# A minibinder against a gammaproteobacterial ubiquinone-binding protein

Target, a ubiquinone-binding protein from Gammaproteobacteria (possibly one domain of it): MRHINRSALVPYDPERAFNLVDDVANYASFLPWCTESRVDSRSQHLVEATLVLAGPGVKQSFSTANQRFPYERIELRLLNGPFDRLDGIWTFDRLGDEGCKITLDLSFELNNGLLDQAFGRLFGLAADRLVTAFTDQLDQQYERL

Starting binder, 79 residues: SEEEKKEKEKEMLERLEEYMEYYEKAMEVVKKKMEKVREEGGEDEEEELEELEEEEKELRKQFKNAQRMYKIVEKKLLQ

Modelled complex:
């Protein structure tokens, strides 16, 4: 079982941060190693989505169910993919009127297969850099001059 | 009330100062790790230094973000 806990402070409110993370269809446009992203279904409180990650010698998809709690958190769990387990929580803590602390808590367990281990390493690397990628994208969309 | 809002803003400035101090100290720890890697050398020295340099860059960005948030809250407090 691997655990990733990453956080960042951004000078953008939780609504902006939450909405960026919730826009799964846009992930492939700015996330490293994500070559495809789509929303399979969306309701008021639940998004089901599929991502394709790619790296040297590895290309693999996985799907998650993302339980939405606007604008406080997104809880994600595995629907399909080469993991025994995948669970995560995005948290968006308000810091004043115009700031936010974004936190990702992610737990996952690799399958025992060799190809699944290679994907697990790619996923771990991608997840380690995920918060930074979102903060960079927030800057690109909302940075004031 | 207006007084309550200003007190919460002062508390937020203190929290942001604590974040800035945390990030400064974290960057110092990373710099010390880089010094140790350079002193010891080894087969993986270049790769290890690249990873630490990326970590320091991200910590510096977090420090700058905390500074930007501090200025925003400070401006509101002075209004």
């Amino acid at each position: 079982m691997r655990h990733i806990n990453r956080s960042a402070l951004v000078p953008y409110d939780p609504e902006r941060a939450f909405n960026l993370v919730d826009d799964v269809a846009n992930y492939a446009s700015f996330l490293p190693w994500c070559t495809e992203s789509r929303v399979d279904s969306r309701s008021q409180h639940l998004v089901e989505a599929t991502l394709v990650l790619a790296g040297p010698g590895v290309k693999q998809s996985f799907s998650t169910a993302n339980q939405r709690f606007p604008y406080e958190r997104i809880e994600l769990r595995l629907l399909n993919g080469p993991f025994d387990r995948l669970d995560g929580i995005w948290t968006f803590d308000r810091l004043g009127d115009e700031g936010c602390k974004i936190t990702l808590d992610l737990s996952f367990e690799l399958n025992n297969g060799l190809l699944d281990q290679a994907f697990g390493r790619l996923f771990g690397l991608a997840a380690d850099r995920l918060v930074t990628a979102f903060t960079d994208q927030l800057d690109q969309q909302y940075e004031r001059l | 009330s207006e007084e309550e809002k200003k007190e919460k803003e002062k508390e937020m400035l203190e929290r942001l100062e604590e974040y800035m101090e945390y990030y400064e100290k974290a960057m110092e720890v990373v710099k010390k790790k880089m010094e140790k890697v350079r002193e010891e050398g080894g087969e993986d020295e270049e790769e290890e230094l690249e990873e630490l340099e990326e970590e320091e860059k991200e910590l510096r960005k977090q420090f700058k973000n905390a500074q930007r948030m501090y200025k925003i809250v400070e401006k509101k407090l002075l209004q």

The site on the target comprised a strand from S7 to V10 followed by P11, a turn from R94 to K101 carrying the acidic D97 and E98, and a helical face with D136 and D139. The binder's second helix supplied most of the starting contacts, while M12, Y19 and Y23 reached in from its first helix.

All structures and binding effects described here were computed, not measured. Each variant was built on the best design up to that point, called the current lead, and compared with it.

## The L9 strand and the neighboring target helix

Q62V replaced a glutamine in the binder's second helix that rested on target A8 and hydrogen-bonded to the backbone of target L9. Next to the current lead, still the starting design, the variant was predicted to bind worse. It could not be placed reliably on the target. Valine cannot make that side-chain hydrogen bond, and its branch close to the backbone may have fitted poorly.

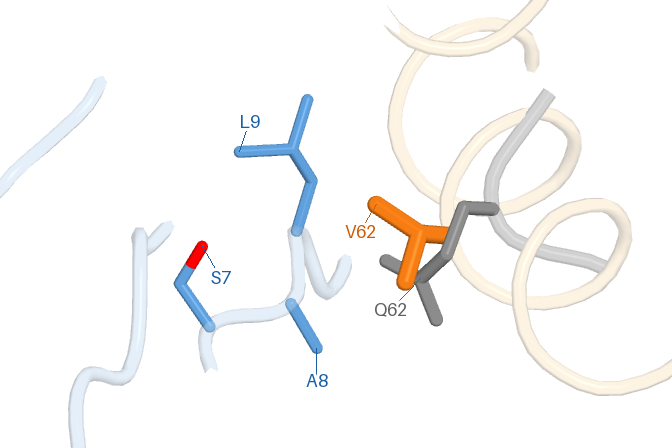
Q62V laid onto the earlier design's pose near target S7, A8 and L9, with the old side chain gray, the new one orange and target residues blue. These views use one predicted model apiece and draw its polar contacts as dashes; the text goes by what most predictions agree on, which may be fewer bonds.

Q62H exchanged the same glutamine, with its contacts to target A8 and L9, for histidine. This was likely detrimental to binding, and the modelled pose was uncertain. Histidine can form hydrogen bonds, but its rigid ring may not have offered one in the geometry the strand required.

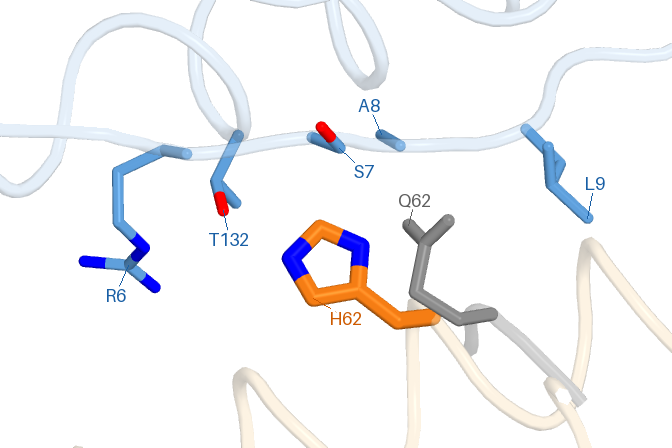
Q62H with target R6 to L9 and T132.

E58L altered a glutamate one helical turn earlier that lay against target T132. Its predicted effect on binding was neutral, and it was not kept. Leucine lay against T132 too, suggesting that this contact did not need a charge.

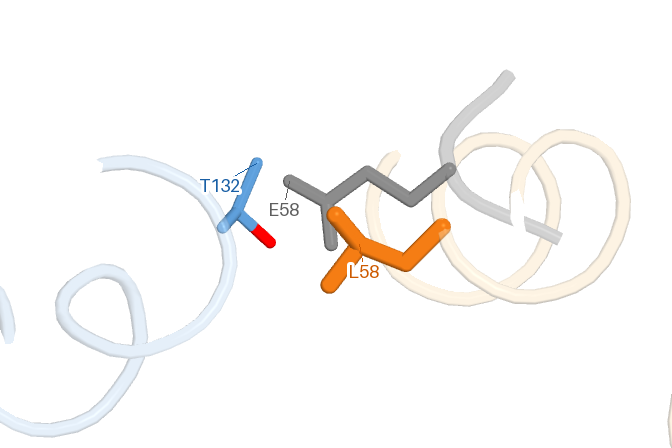
E58L beside target T132.

Q62Y put a tyrosine in place of the glutamine that met target A8 and the L9 backbone. The computed change in binding was a decrease. No dependable pose emerged, so the cause was unclear, though this design may have relied on the glutamine's hydrogen bond.

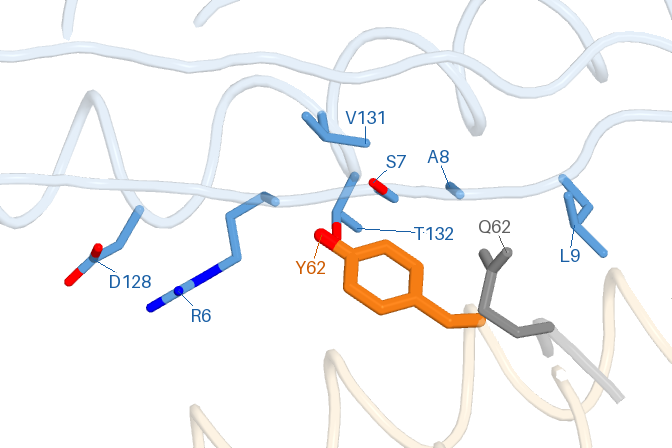
Q62Y with target R6 to L9, D128, V131 and T132.

Q62S and N65V were introduced together. Both original residues hydrogen-bonded to the backbone of target L9, with Q62 also touching target A8 and N65 touching target P11. The pair was predicted to help binding greatly and became the current lead.

Binder S62 retained a hydrogen bond to the L9 backbone and also rested on that residue, while V65 covered target L9, V10 and P11. Elsewhere, binder Y19 gained contact with target K101, and binder M69 lost contact with target L9 and P11. A short polar side chain beside a compact hydrophobic one plausibly matched a strand offering both exposed backbone and nonpolar surface. Neither mutation was tested alone, so the credit belonged to the pair.

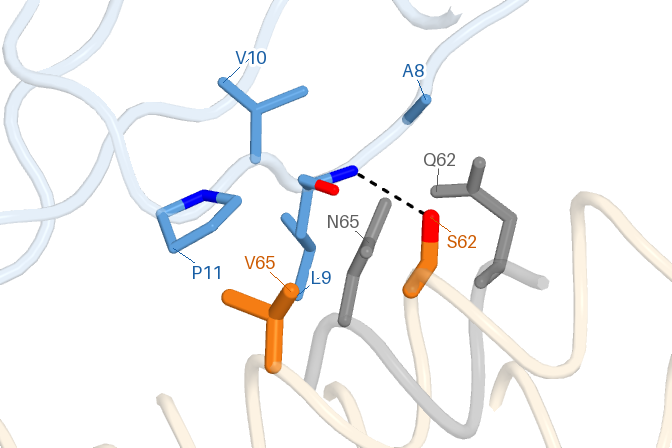
Q62S and N65V with target A8, L9, V10 and P11.

S62I replaced the new serine, which touched target L9 and hydrogen-bonded to its backbone. Next to the current lead, this variant was predicted to bind far worse, and it had no reliable placement. Like valine, isoleucine branches at the beta carbon and has no polar group, a combination that may have been awkward against the strand.

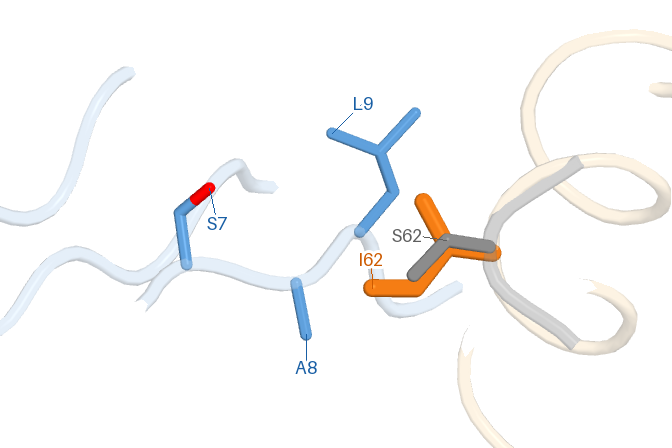
S62I laid onto the earlier design's pose near target S7, A8 and L9.

## The first binder helix near R94

R15M changed an arginine in the binder's first helix that only grazed target R94. The mutation was likely detrimental to binding relative to the current lead. Methionine brushed target L95 instead, and such faint contacts did not explain the loss.

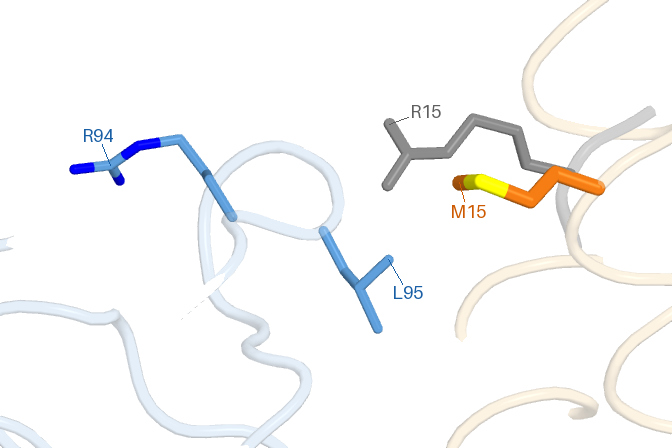
R15M near target R94 and L95.

## Around target L9 and T132

A66L enlarged an alanine in the binder's second helix that made only slight contact with target L9. The predicted effect on binding was strongly unfavorable, and the complex could not be modelled with confidence. The alanine's light contact may have marked a tight space, with too little room for leucine.

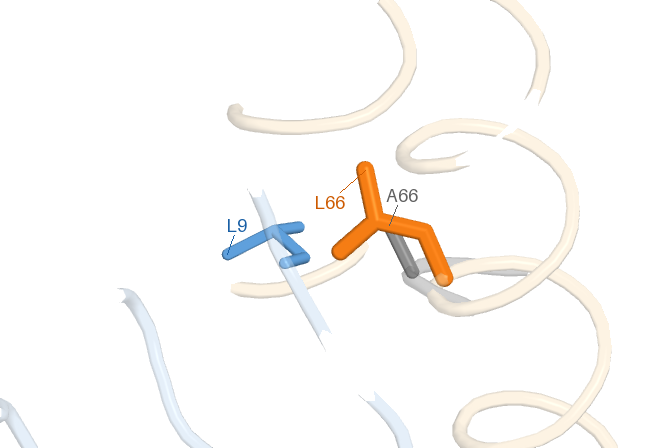
A66L beside target L9.

A66V made a smaller addition to the same alanine at the edge of target L9. The computed change in binding was a large decrease, again without a settled pose. Both results suggested that position 66 needed to stay small, although valine's weaker preference for helices could also have contributed.

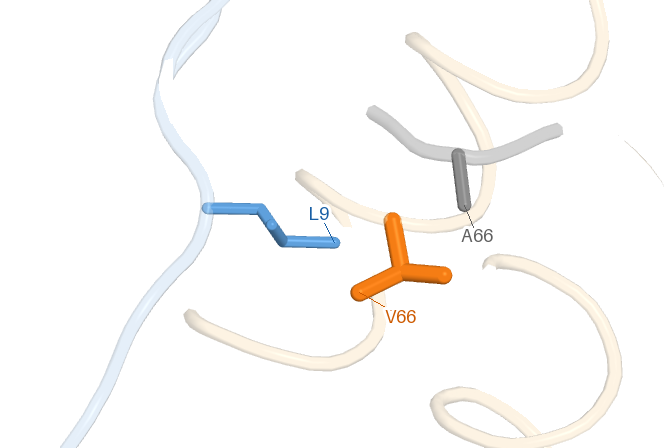
A66V beside target L9.

E58A shortened a glutamate that, in the current lead, lay against target T132, hydrogen-bonded to target T135 and sat close to the negatively charged target D136. It was predicted to help binding and was carried forward.

Alanine made only glancing contact with T132. Relief of repulsion from D136 probably outweighed the lost hydrogen bond. Leucine had also removed the charge, with no predicted gain, but in the starting design, where the glutamate had not shown this close approach. Either that context or alanine's smaller size could have made the difference.

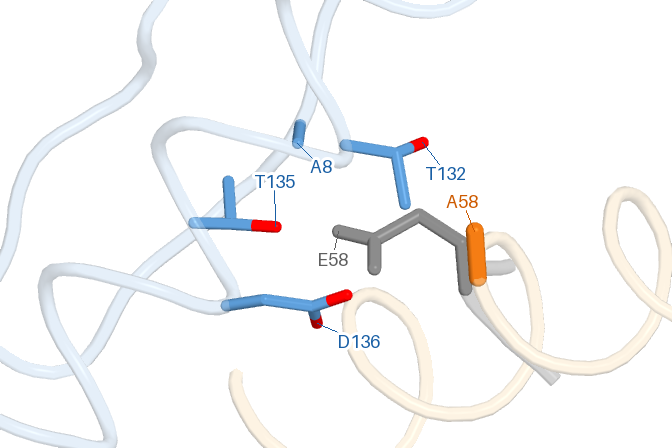
E58A with target A8, T132, T135 and D136.

S62Y placed an aromatic ring where serine touched target L9 and bonded to its backbone. Next to the current lead, the variant was predicted to bind about equally well, and serine stayed.

Tyrosine lay across target A8 and L9 without the hydrogen bond, while binder M69 lost its contacts with target L95 and G99. The ring's packing may have offset those losses. Tyrosine had been unfavorable in the starting design, so its tolerance here apparently depended on the surroundings, which now included binder V65 and A58. Position 62 therefore did not strictly require a small or hydrogen-bonding residue.

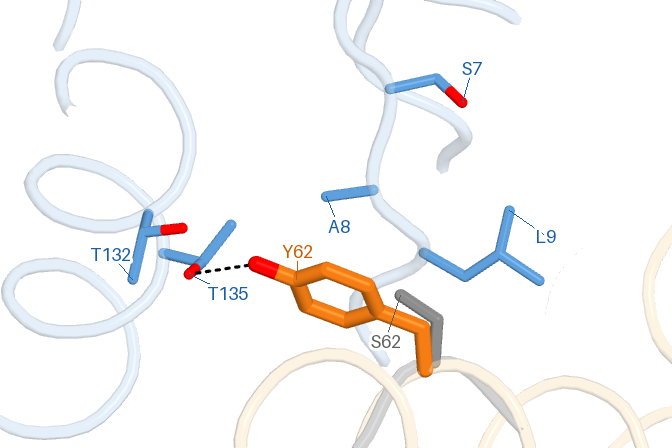
S62Y with target S7, A8, L9, T132 and T135.

## The binder's N-terminal end

K5R swapped a lysine in the binder's first helix that had no persistent contact with the target. It was likely neutral for binding and was not retained. Arginine formed no lasting contact either, as might be expected for a charge-preserving swap away from the interface.

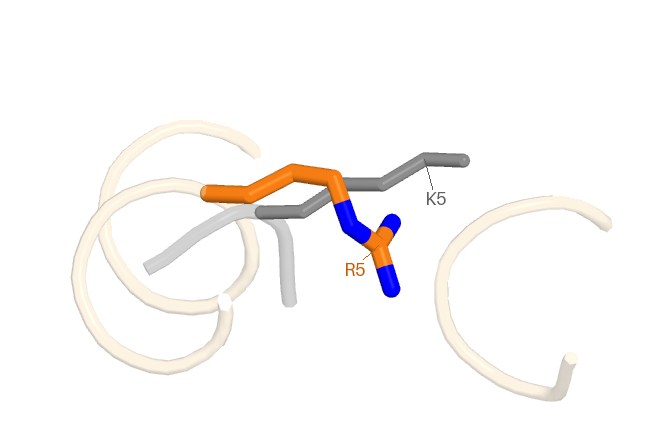
K5R, with no target residue close enough to be drawn.

## The D136 and D139 patch and the adjacent strand

K61H and S62V were made together. Binder K61 formed salt bridges with target D136 and D139, and S62 held its hydrogen bond and packing contact with target L9. The predicted effect was strongly unfavorable for binding, with no trustworthy pose.

Histidine is shorter than lysine and mostly uncharged at neutral pH, so it would be a poor partner for two aspartates. Valine again brought a nonpolar, beta-branched side chain to position 62. Either mutation, or both, could have caused the loss.

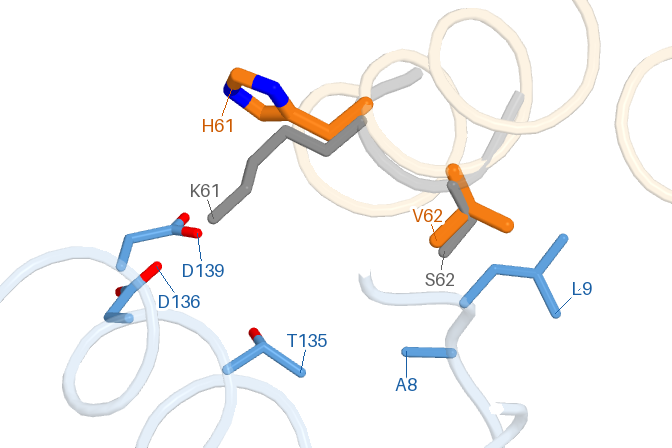
K61H and S62V laid onto the earlier design's pose near target A8, L9, T135, D136 and D139.

## The L95 to G99 turn and target L9

M69Q changed a methionine in the binder's second helix that rested on target L95 and G99. The computed change in binding was an increase, and this variant became the current lead.

Glutamine made light contacts all along the target turn from L95 to G99. An amide of similar length to methionine may have better suited the exposed backbone and acidic residues there. No steady hydrogen bond appeared at this stage, so that explanation remained tentative.

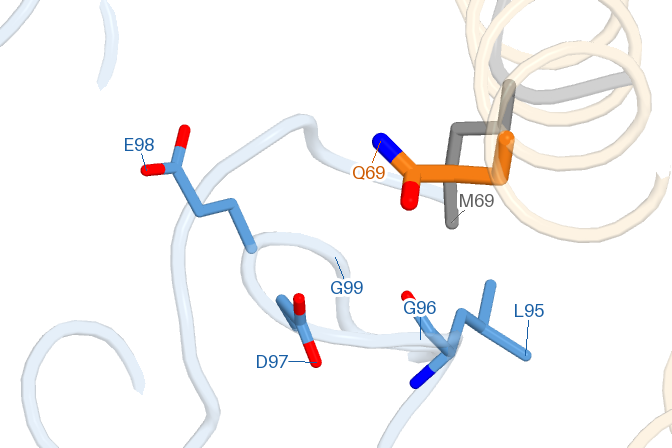
M69Q with target L95, G96, D97, E98 and G99.

Y23A removed a ring in the binder's first helix that sat against target L9. It was predicted to hurt binding severely, and no well-defined complex was obtained. The tyrosine probably helped enclose L9 from a side that alanine could not reach, and it may also have supported the packing of the binder's helices.

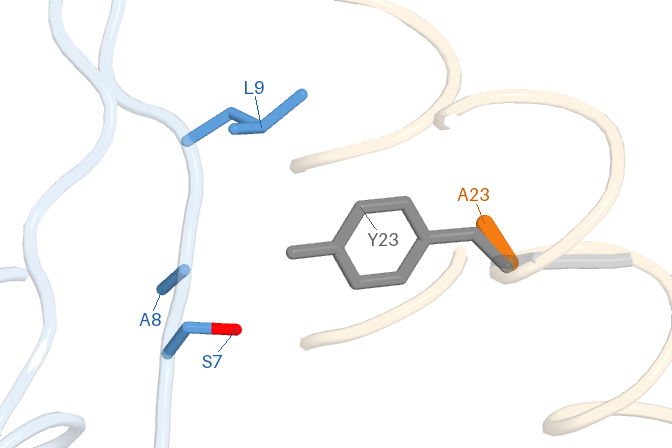
Y23A laid onto the earlier design's pose near target S7, A8 and L9.

M12D introduced an acid where a methionine in the binder's first helix contacted target L95. Next to the current lead, the variant was predicted to bind about as well, so methionine was kept.

Aspartate only skimmed target G96. However, binder L16 now met target L95, and binder Q69 hydrogen-bonded to the backbone of target D97 and E98. These neighbors may have compensated for the missing methionine.

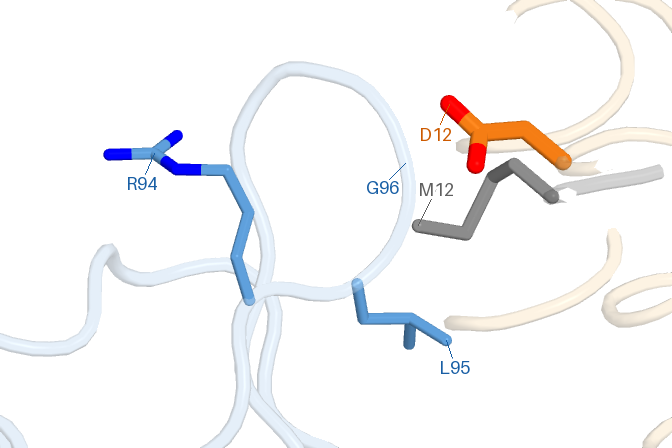
M12D near target R94, L95 and G96.

I72R replaced an isoleucine in the binder's second helix that had no sustained contact with the target. It was likely beneficial for binding relative to the current lead, and it was adopted.

Arginine hydrogen-bonded to the backbone of target D97. Binder L16 also gained contact with target L95, while binder R68 gained contact with target P11 and a hydrogen bond to the backbone of target E98. A long, positive side chain probably suited this acidic turn by reaching a backbone carbonyl that isoleucine could not engage.

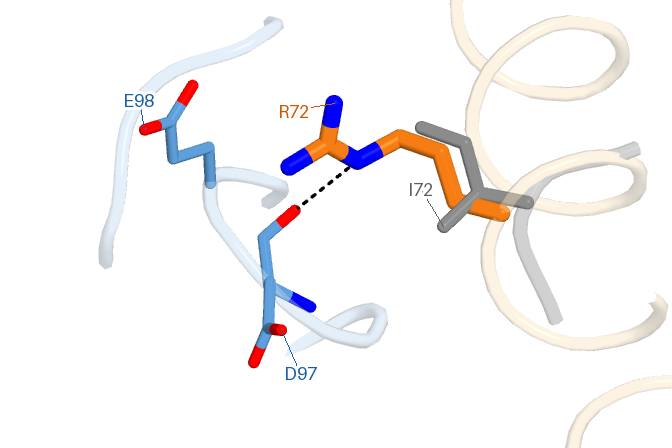
I72R with target D97 and E98.

## The whole interface

The best design overall carried E58A, Q62S, N65V, M69Q and I72R. It was predicted to bind far better than the starting design, with a confidently modelled interface.

Final binder: SEEEKKEKEKEMLERLEEYMEYYEKAMEVVKKKMEKVREEGGEDEEEELEELEEEEKALRKSFKVAQRQYKRVEKKLLQ

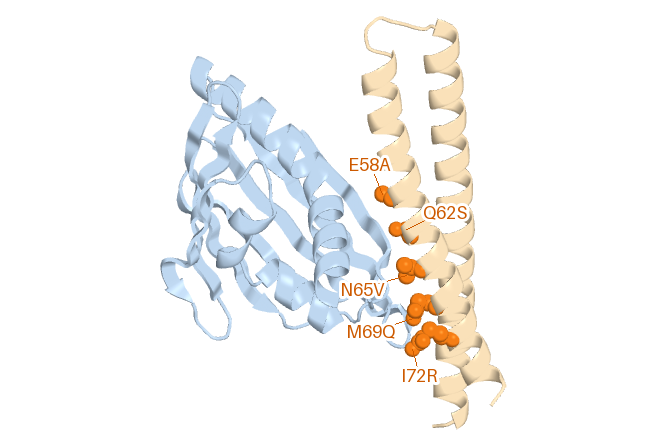
The whole final complex, with the target pale blue, the binder pale orange and side chains that differ from the start shown as orange spheres.

The predictions favored a mostly hydrophobic enclosure around target L9, formed by binder Y19, Y23 and V65, with V65 extending over target V10 and P11. Beside it, they favored serine at position 62, bonded to the strand backbone and introduced jointly with V65. Tyrosine was tolerated at 62 only in a later design. The changes to avoid here were beta-branched residues at 62, enlargement of A66 and removal of the Y23 ring.

At the target's acidic patches, the predictions favored polar and positive side chains. Binder K61 paired with target D136 and D139, and alanine was preferred to glutamate at nearby position 58. At the turn, binder Q69 hydrogen-bonded to the backbone of target L95 and D97, R72 bonded to the D97 backbone, and R68 and K76 formed salt bridges with target E98 and D97, respectively. Binder M12, L16 and Y19 covered target L95, although M12 appeared replaceable. The predictions also favored keeping binder R15 over methionine, despite its slight contact with the target.